The target is a cupin from unclassified Acidimicrobiia.

Target sequence: MSGAMSKNPEIAGEKKDVPFATQFTVDMPSGSVTKGILQPGWKWSTHIKPMIGGELCQAPHFGVVIEGSLTILQDGVETICNAGDVLHATPGHDAWVNGNQTVVMYEFAQTNLFAHKK

Starting nanobody (VHH), numbered sequentially along the chain: QVQLVESGGGSVQAGGSLRLSCAASGSSIRGYYMGWYRQAPGKQRELVAAIFGETYTNYADFVKGRFTISRDNAKNTVYLQMNSLKPEDTAVYYCKADPVFITVSESDYRYWGQGTQVTVSS

In silico complex, binder last:
Amino acid sequence: MSGAMSKNPEIAGEKKDVPFATQFTVDMPSGSVTKGILQPGWKWSTHIKPMIGGELCQAPHFGVVIEGSLTILQDGVETICNAGDVLHATPGHDAWVNGNQTVVMYEFAQTNLFAHKK
Amino acid sequence: QVQLVESGGGSVQAGGSLRLSCAASGSSIRGYYMGWYRQAPGKQRELVAAIFGETYTNYADFVKGRFTISRDNAKNTVYLQMNSLKPEDTAVYYCKADPVFITVSESDYRYWGQGTQVTVSS
Repeated sequence: MSGAMSKNPEIAGEKKDVPFATQFTVDMPSGSVTKGILQPGWKWSTHIKPMIGGELCQAPHFGVVIEGSLTILQDGVETICNAGDVLHATPGHDAWVNGNQTVVMYEFAQTNLFAHKK
Repeated sequence: QVQLVESGGGSVQAGGSLRLSCAASGSSIRGYYMGWYRQAPGKQRELVAAIFGETYTNYADFVKGRFTISRDNAKNTVYLQMNSLKPEDTAVYYCKADPVFITVSESDYRYWGQGTQVTVSS
């Protein structure tokens, strides 16, 4: 596909509501982009783990935090992601919103970055 | 790989009922945000209902209590019970499996069925 394209995820995207969080996903020629809005108190092991099972989140992440602060815990190490930070996480982590500010973040998926099967 | 096959569509008079089934194979659907979508001729595909876990459900406003989404993890199947059907419910209905908080590759982690036709005559 040639030319420029612009989509606002909250307008053009597919909405997914889960406990303490909402996701809006748009499909773009180069991959998909998901806007995540995570409320204060959100924690994967508290709100998502009971719904889907498993011990830890197995989703890889590549994104940017726009507002708020998020901690990712992996292999005993806490990584704090603040507004403006780019984040990268491999499978096998927990994560939570820090403090009382809503986290707004964007995550990116490209076919060539994640083409191989798990 | 998850493969989804819808069934249960057909023709029915207004006011009638249909139960759609979405049978999954290849992997368990437990970890997925499962949804039913529909597309009428000349219209965009739209969400009808979605379920995450056993109890977290989301319904489009036009459903207004007429449809119920459910899942049976032992049978790896999602259902849409459609009651009080109206002619405007006529569409192809699609099942979708979409992992929560996974944006790594839509083609590897988001799965669609082939669709099943629902036709409601007045």

All structures and binding effects here are computed and have yet to be confirmed by experiment.

## Mutant 1

With Y33L in CDR1 and S105Y and R110N in CDR3, predicted binding is much weaker, so the starting nanobody remains the working design. Binder Y33 lies against target K16, D17 and V18 and hydrogen-bonds to the D17 backbone, while binder R110 forms a salt bridge with target D27. Leucine has no hydroxyl and asparagine no charge, and tyrosine adds bulk near target A109 and F114. Any of these could matter, but the mutant cannot be placed reliably.

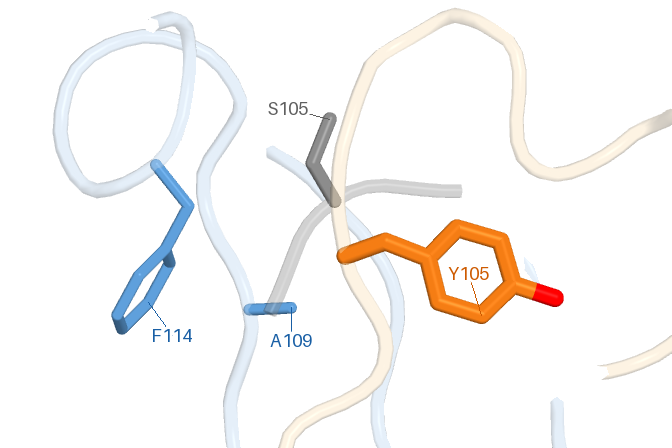
S105Y laid onto the earlier pose near target A109 and F114, with the old side chain gray, the new one orange and target residues blue. In every panel, a dashed line is a polar contact in that particular model; the text counts only contacts that most of the models share.

## Mutant 2

G53N and Y56F in CDR2, with Y109W in CDR3, give a large predicted loss and are dropped. Binder Y56 covers target D17, V18, P19 and M51 and hydrogen-bonds to the V18 backbone. Phenylalanine lacks its hydroxyl, and asparagine at 53 might crowd target M51. Binder Y109 has no lasting contact to lose. No dependable pose emerges to test these explanations.

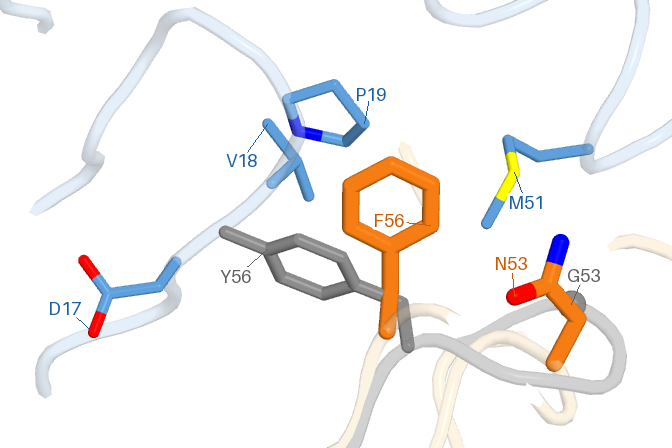
Y56F and G53N laid onto the earlier pose beside target D17, V18, P19 and M51.

## Mutant 3

The CDR3 pair D98V and E106Q ranks far lower and is not kept. Both remove an acid near a like charge, binder D98 near target E14 and binder E106 near target D27. However, D98 also forms a salt bridge with target K16. Losing it may outweigh any relief from repulsion, though the mutant's placement is uncertain.

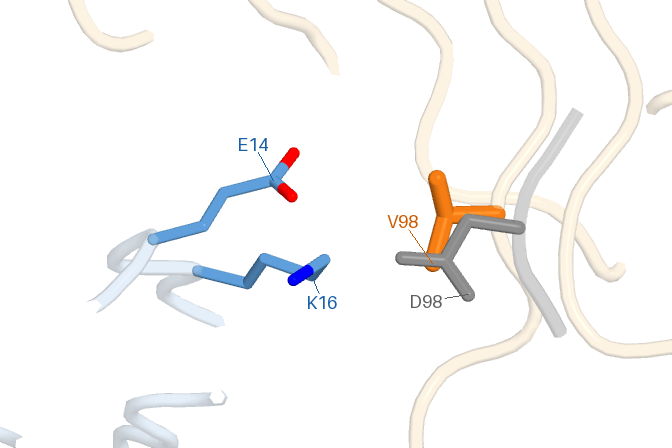
D98V near target E14 and K16.

## Mutant 4

A mutant carrying F52Q in CDR2 and D108N in CDR3 is predicted to bind much worse and is set aside. Binder F52 rests on a hydrophobic patch of target V18, P19, I48, M51 and I52, which a polar amide probably suits poorly. Binder D108 makes no persistent contact, so F52Q is the likelier cause, but there is no reliable pose to confirm it.

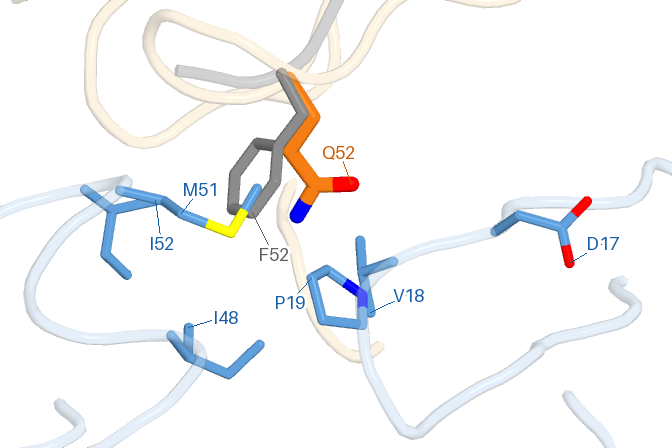
F52Q beside target V18, P19, I48, M51 and I52.

## Mutant 5

P99L, I102F and S105N, all in CDR3, bring a predicted gain and enter the working design. Binder P99 only grazes target K16, whereas L99 makes a backbone hydrogen bond to it, plausibly because leucine has the backbone NH that proline lacks. Binder I102 packs against target A59, and the larger F102 extends over Q58 and P60 too. Binder N105 only brushes target G31, S32, A109 and T111. The gain belongs to the edits as a group.

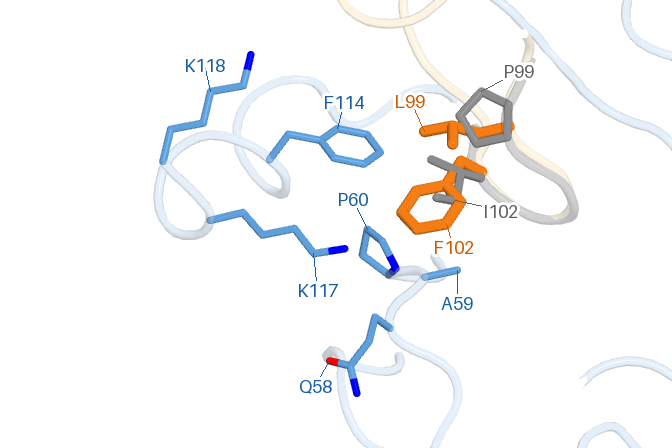
I102F and P99L, with target Q58, A59 and P60 among the residues drawn.

## Mutant 6

Predicted binding is weaker with N58S in CDR2 and F102L in CDR3, and neither is kept. Binder L102 no longer holds against target Q58, A59 and P60, and neighboring T103 loses its packing with target F108 and A109. Binder position 58 gives up only a faint contact with target D17. The smaller side chain at 102 seems the likelier culprit.

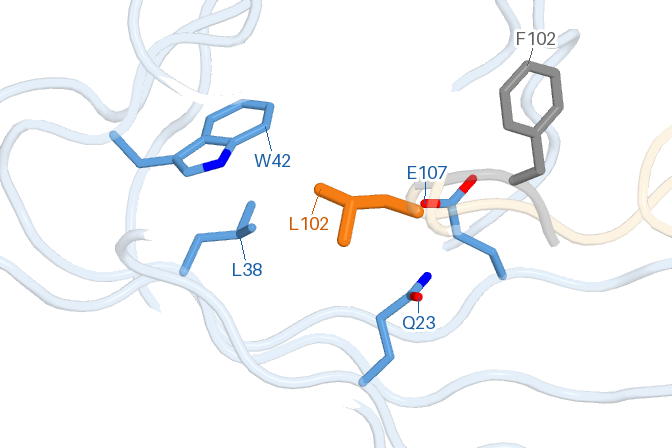
F102L with the old binder laid onto the new pose, near target Q23, L38, W42 and E107.

## Mutant 7

F52L alone ranks lower, leaving the working design unchanged. Binder L52 keeps target V18 and M51 but no longer reaches P19, I48 or I52. Binder V100 picks up target I48 and other packing appears, while binder F102 slips off target Q58 and A59. Hydrophobic character alone seems insufficient at 52, where the ring spans more of the patch.

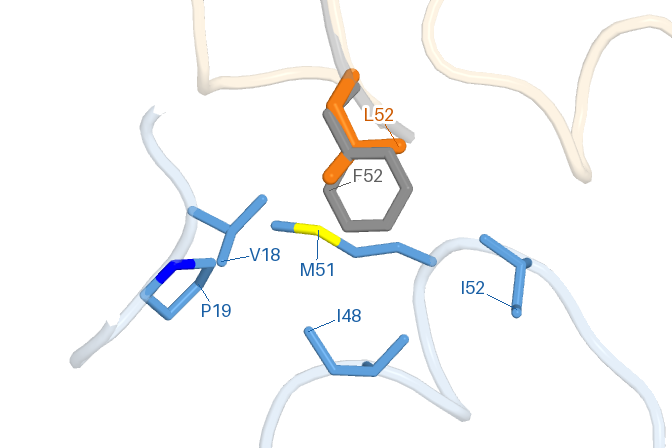
F52L against target V18, P19, I48, M51 and I52.

## Mutant 8

With E106P and S107D in CDR3, predicted binding is stronger, and both are carried forward. Binder E106 holds a negative charge near target D27, while P106 packs against that residue without repulsion and may stiffen the loop. Binder position 107 has no lasting contact before or after, and binder F102 loses target Q58. Relief of the repulsion is plausible, though neither edit is tested alone.

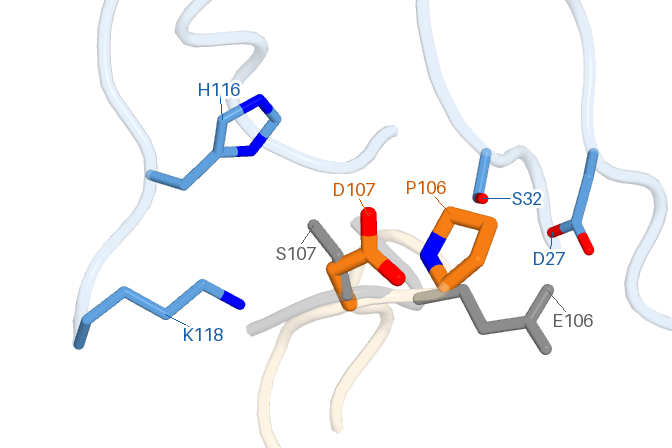
E106P and S107D, with target D27, S32, H116 and K118.

## Mutant 9

Combining F52L and E54G in CDR2 with V104L in CDR3 gives a large predicted loss, so all are discarded. Binder L52 again covers only target V18 and M51. Binder position 104 trades a backbone hydrogen bond with target S32 for packing against P60, which may mean the loop is displaced. Binder position 54 stays out of steady contact. F52L probably accounts for part of the loss.

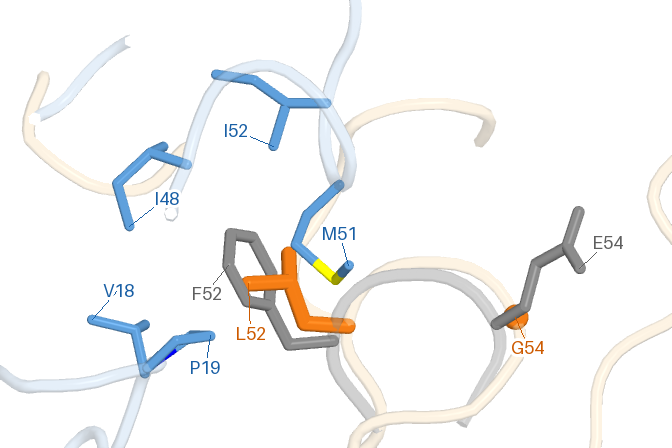
F52L and E54G, with target V18, P19, I48, M51 and I52.

## Mutant 10

Y56R in CDR2 with D108Q in CDR3 is predicted to bind far worse and is dropped. Binder R56 still packs against target V18 and P19 but lacks the tyrosine's hydrogen bond to the V18 backbone. Binder F52 loses target I48, and binder L99 and V100 lose their contacts with target K16. New contacts with target P60 and N112 apparently do not compensate. Binder position 108 remains out of contact, which points toward Y56R.

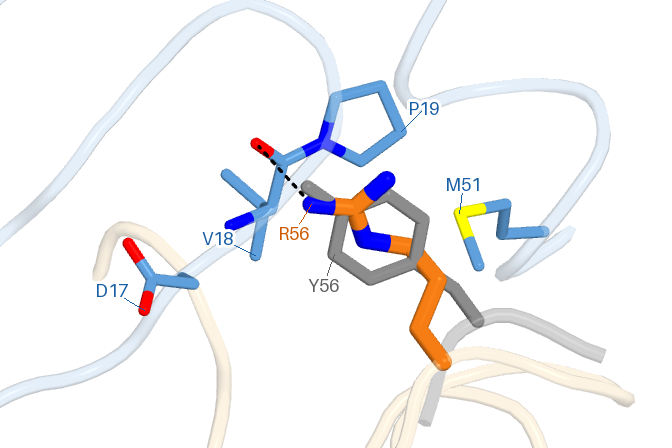
Y56R beside target D17, V18, P19 and M51.

## Mutant 11

The single CDR3 edit V104A ranks higher and joins the working design. Binder V104 makes a backbone hydrogen bond to target S32, whereas A104 only lightly contacts S32 and A109. The contacts do not explain the gain. A smaller side chain may let the loop settle more easily, which would fit the predicted loss in the mutant carrying leucine here.

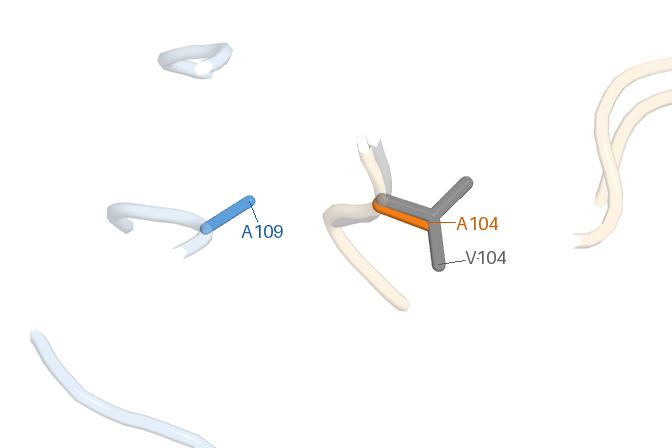
V104A next to target A109.

## Mutant 12

G53S in CDR2 and R110T in CDR3 make predicted binding much weaker and are not kept. Binder R110 forms a salt bridge with target D27 and a hydrogen bond with S32, and threonine has neither its charge nor its reach. Serine also adds a side chain where binder G53 skims target M51. Without a trustworthy pose, either edit could be responsible.

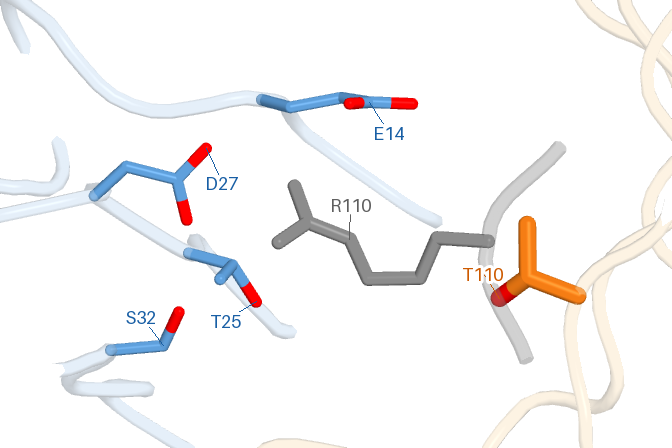
R110T, with target E14, T25, D27 and S32.

## Mutant 13

On its own, F101T in CDR3 causes a large predicted loss, and the working design keeps phenylalanine. Binder F101 nestles among target V18, A21, Q23, L38, W42 and I48, with a backbone hydrogen bond to Q23. T101 packs only against target A59. Despite new packing with target D17 and Q23, binder F52 loses target I48 and binder L99 its bond to target K16. The ring appears to anchor the loop in a mostly hydrophobic pocket that threonine cannot fill.

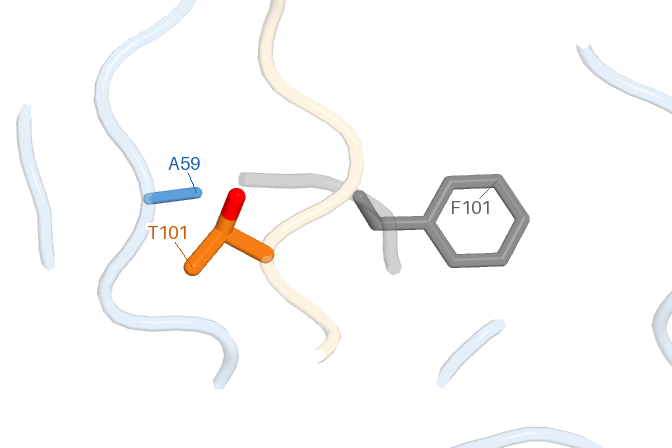
F101T with the old binder laid onto the new pose, beside target A59.

## Mutant 14

F102I, a return to the starting residue, ranks far lower and is discarded. Binder I102 retains target A59 but loses P60, and binder N105 loses a hydrogen bond to target S32. This isolates the value of phenylalanine in the working design. Its flat ring probably covers the alanine and proline surface better than isoleucine or leucine can.

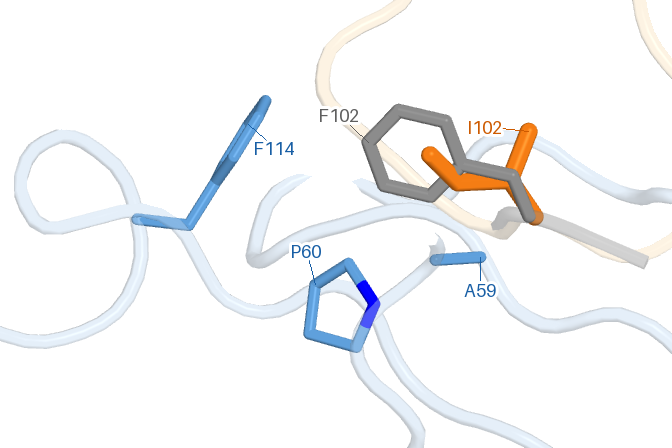
F102I near target A59, P60 and F114.

## Mutant 15

With Y33F in CDR1 and D98E in CDR3, the nanobody is predicted to bind much worse, and neither edit stays. Phenylalanine removes the hydroxyl that likely makes binder Y33's hydrogen bond to the target D17 backbone. Glutamate keeps the charge of binder D98, but its length might misalign the salt bridge with target K16 or bring it closer to target E14. No reliable pose separates these possibilities.

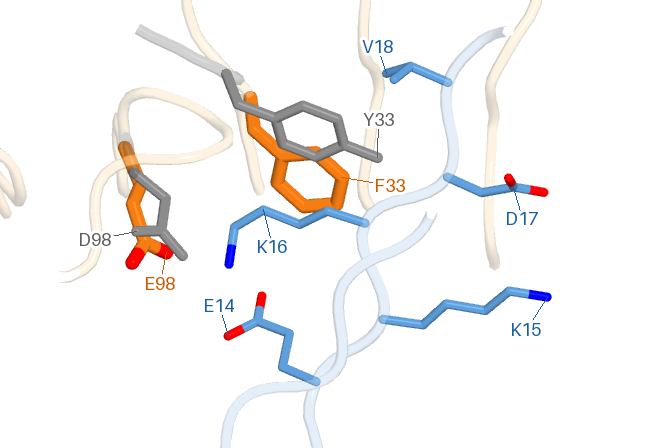
Y33F and D98E along target E14, K15, K16, D17 and V18.

## Mutant 16

Predicted binding is far weaker for R30K in CDR1 with F52W in CDR2, so the working design stands. Binder W52 keeps target V18, P19, I48 and M51 but misses I52, and binder K30 gives up a faint contact with that same residue. Binder Y56 loses its packing and hydrogen bond with target V18, and binder F102 leaves target P60, although binder T103 and A104 gain contacts. The larger ring may displace its neighbors.

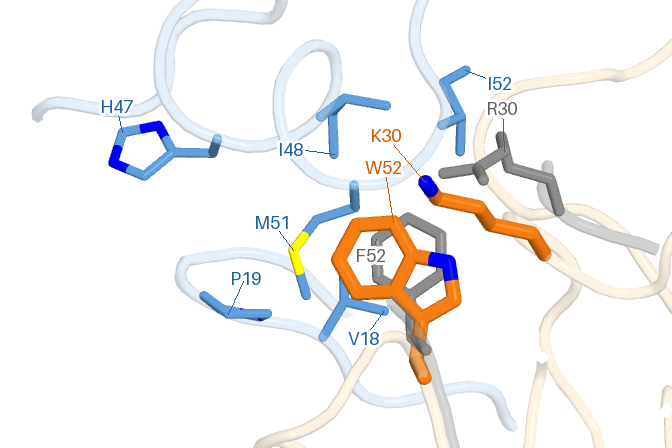
F52W and R30K, with target V18, P19, H47, I48, M51 and I52.

## Mutant 17

G31V in CDR1 with V100E and F102K in CDR3 ranks far lower and is dropped. The pose moves. Binder V31 gains packing against target I52, but binder E100 abandons the valine's contacts with target K16 and V18 and only grazes Q23. Binder K102 leaves target A59 and P60 to pack against and hydrogen-bond with T34. Charged side chains probably suit these packing positions poorly, though the edits cannot be separated.

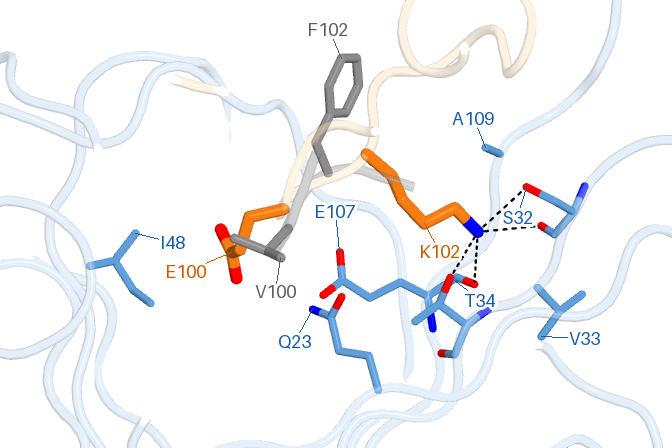
F102K and V100E, with target Q23, T34 and I48 among the residues drawn.

## Mutant 18

The CDR3 edits V100D, T103Q and R110K produce a large predicted loss and are not adopted. Aspartate puts a charge where binder V100 meets target V18. Binder T103 fits against target V33, T34, E107, F108 and A109 and hydrogen-bonds to T34, a space where glutamine may be too long. Lysine preserves the charge of binder R110 but may not reach both target D27 and S32. The pose is too uncertain to assign the loss.

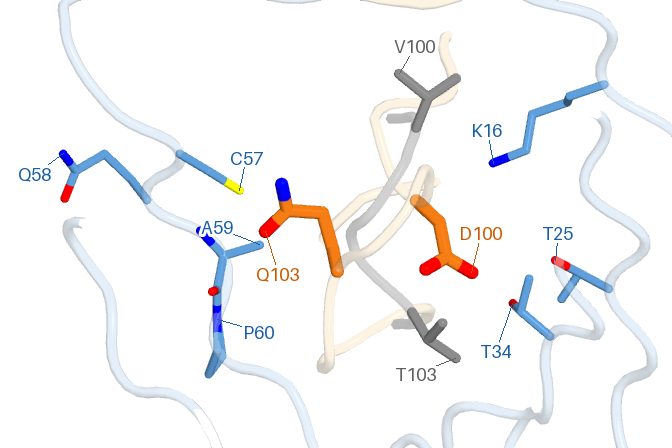
T103Q and V100D laid onto the earlier pose, with target K16, T25, T34, A59 and P60 among the residues drawn.

## Mutant 19

F52L and Y56N in CDR2, with V100P in CDR3, are predicted to bind far worse and are discarded. The binder shifts on the target, with L52 packing only against target M51 and I52, N56 against M51, and P100 just brushing I52. All have left target V18, and binder F101 loses its backbone hydrogen bond to target Q23. Losing this shared grip on V18 is a likely cause.

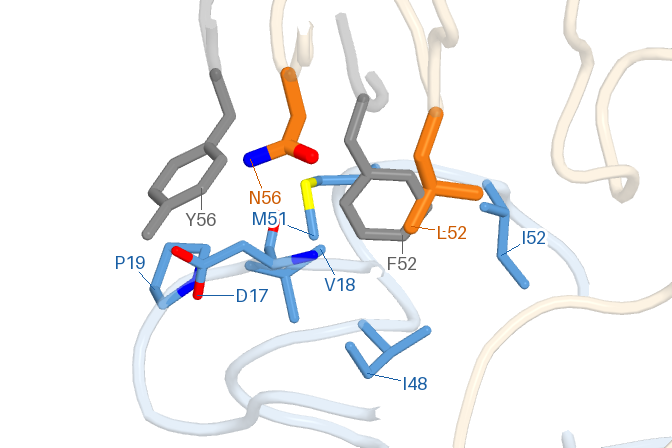
F52L and Y56N, with target D17, V18, P19, I48, M51 and I52.

## The final design

The best design overall is mutant 11, carrying P99L, I102F, V104A, S105N, E106P and S107D, all in CDR3. It ranks far higher than the starting nanobody, and its interface is predicted with confidence.

Final sequence: QVQLVESGGGSVQAGGSLRLSCAASGSSIRGYYMGWYRQAPGKQRELVAAIFGETYTNYADFVKGRFTISRDNAKNTVYLQMNSLKPEDTAVYYCKADLVFFTANPDDYRYWGQGTQVTVSS

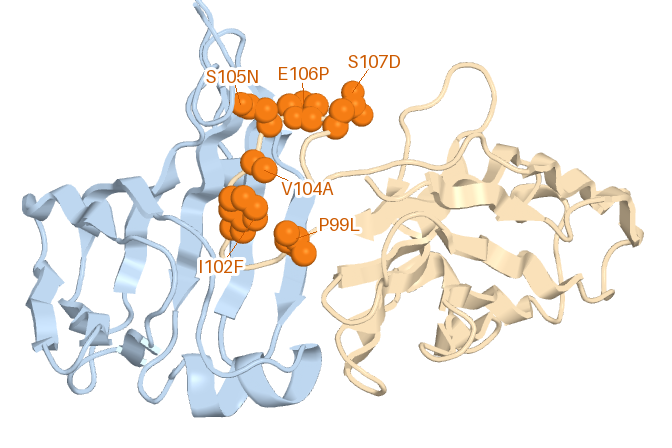
The whole final complex, with the target pale blue, the binder pale orange and side chains that differ from the start as orange spheres.

## What this target wants from a binder

The predictions favor phenylalanine at binder positions 52, 101 and 102, each supported by a single edit. F52 spans target V18, P19, I48, M51 and I52, F101 fills the pocket that includes target L38 and W42, and F102 covers target A59 and P60. Smaller side chains rank lower at each, as does the mutant with tryptophan at 52.

Along the target strand from E14 to V18, the models favor hydrogen bonds and matched charges, though this evidence comes from combined edits and modelled contacts. Binder Y33 and N58 bond to the target D17 backbone, Y56 to the V18 backbone, and L99 through its own backbone to K16. Binder framework Y37 and CDR3 K96 engage target E14, binder D98 pairs with target K16, and a nonpolar V100 packs against target K16 and V18.

Further along CDR3, the predictions favor a compact T103 bonded to target T34, a small alanine at 104, and N105 bonded to target S32 and Q110. Beside target D27, they favor a neutral proline at binder position 106 and arginine at 110.

The changes to avoid, by these predictions, are resizing the phenylalanines, replacing the tyrosines at 33 and 56, putting charges at 100 or 102, and disturbing the salt bridges at 98 and 110. Even mutants built from conservative edits can rank far lower.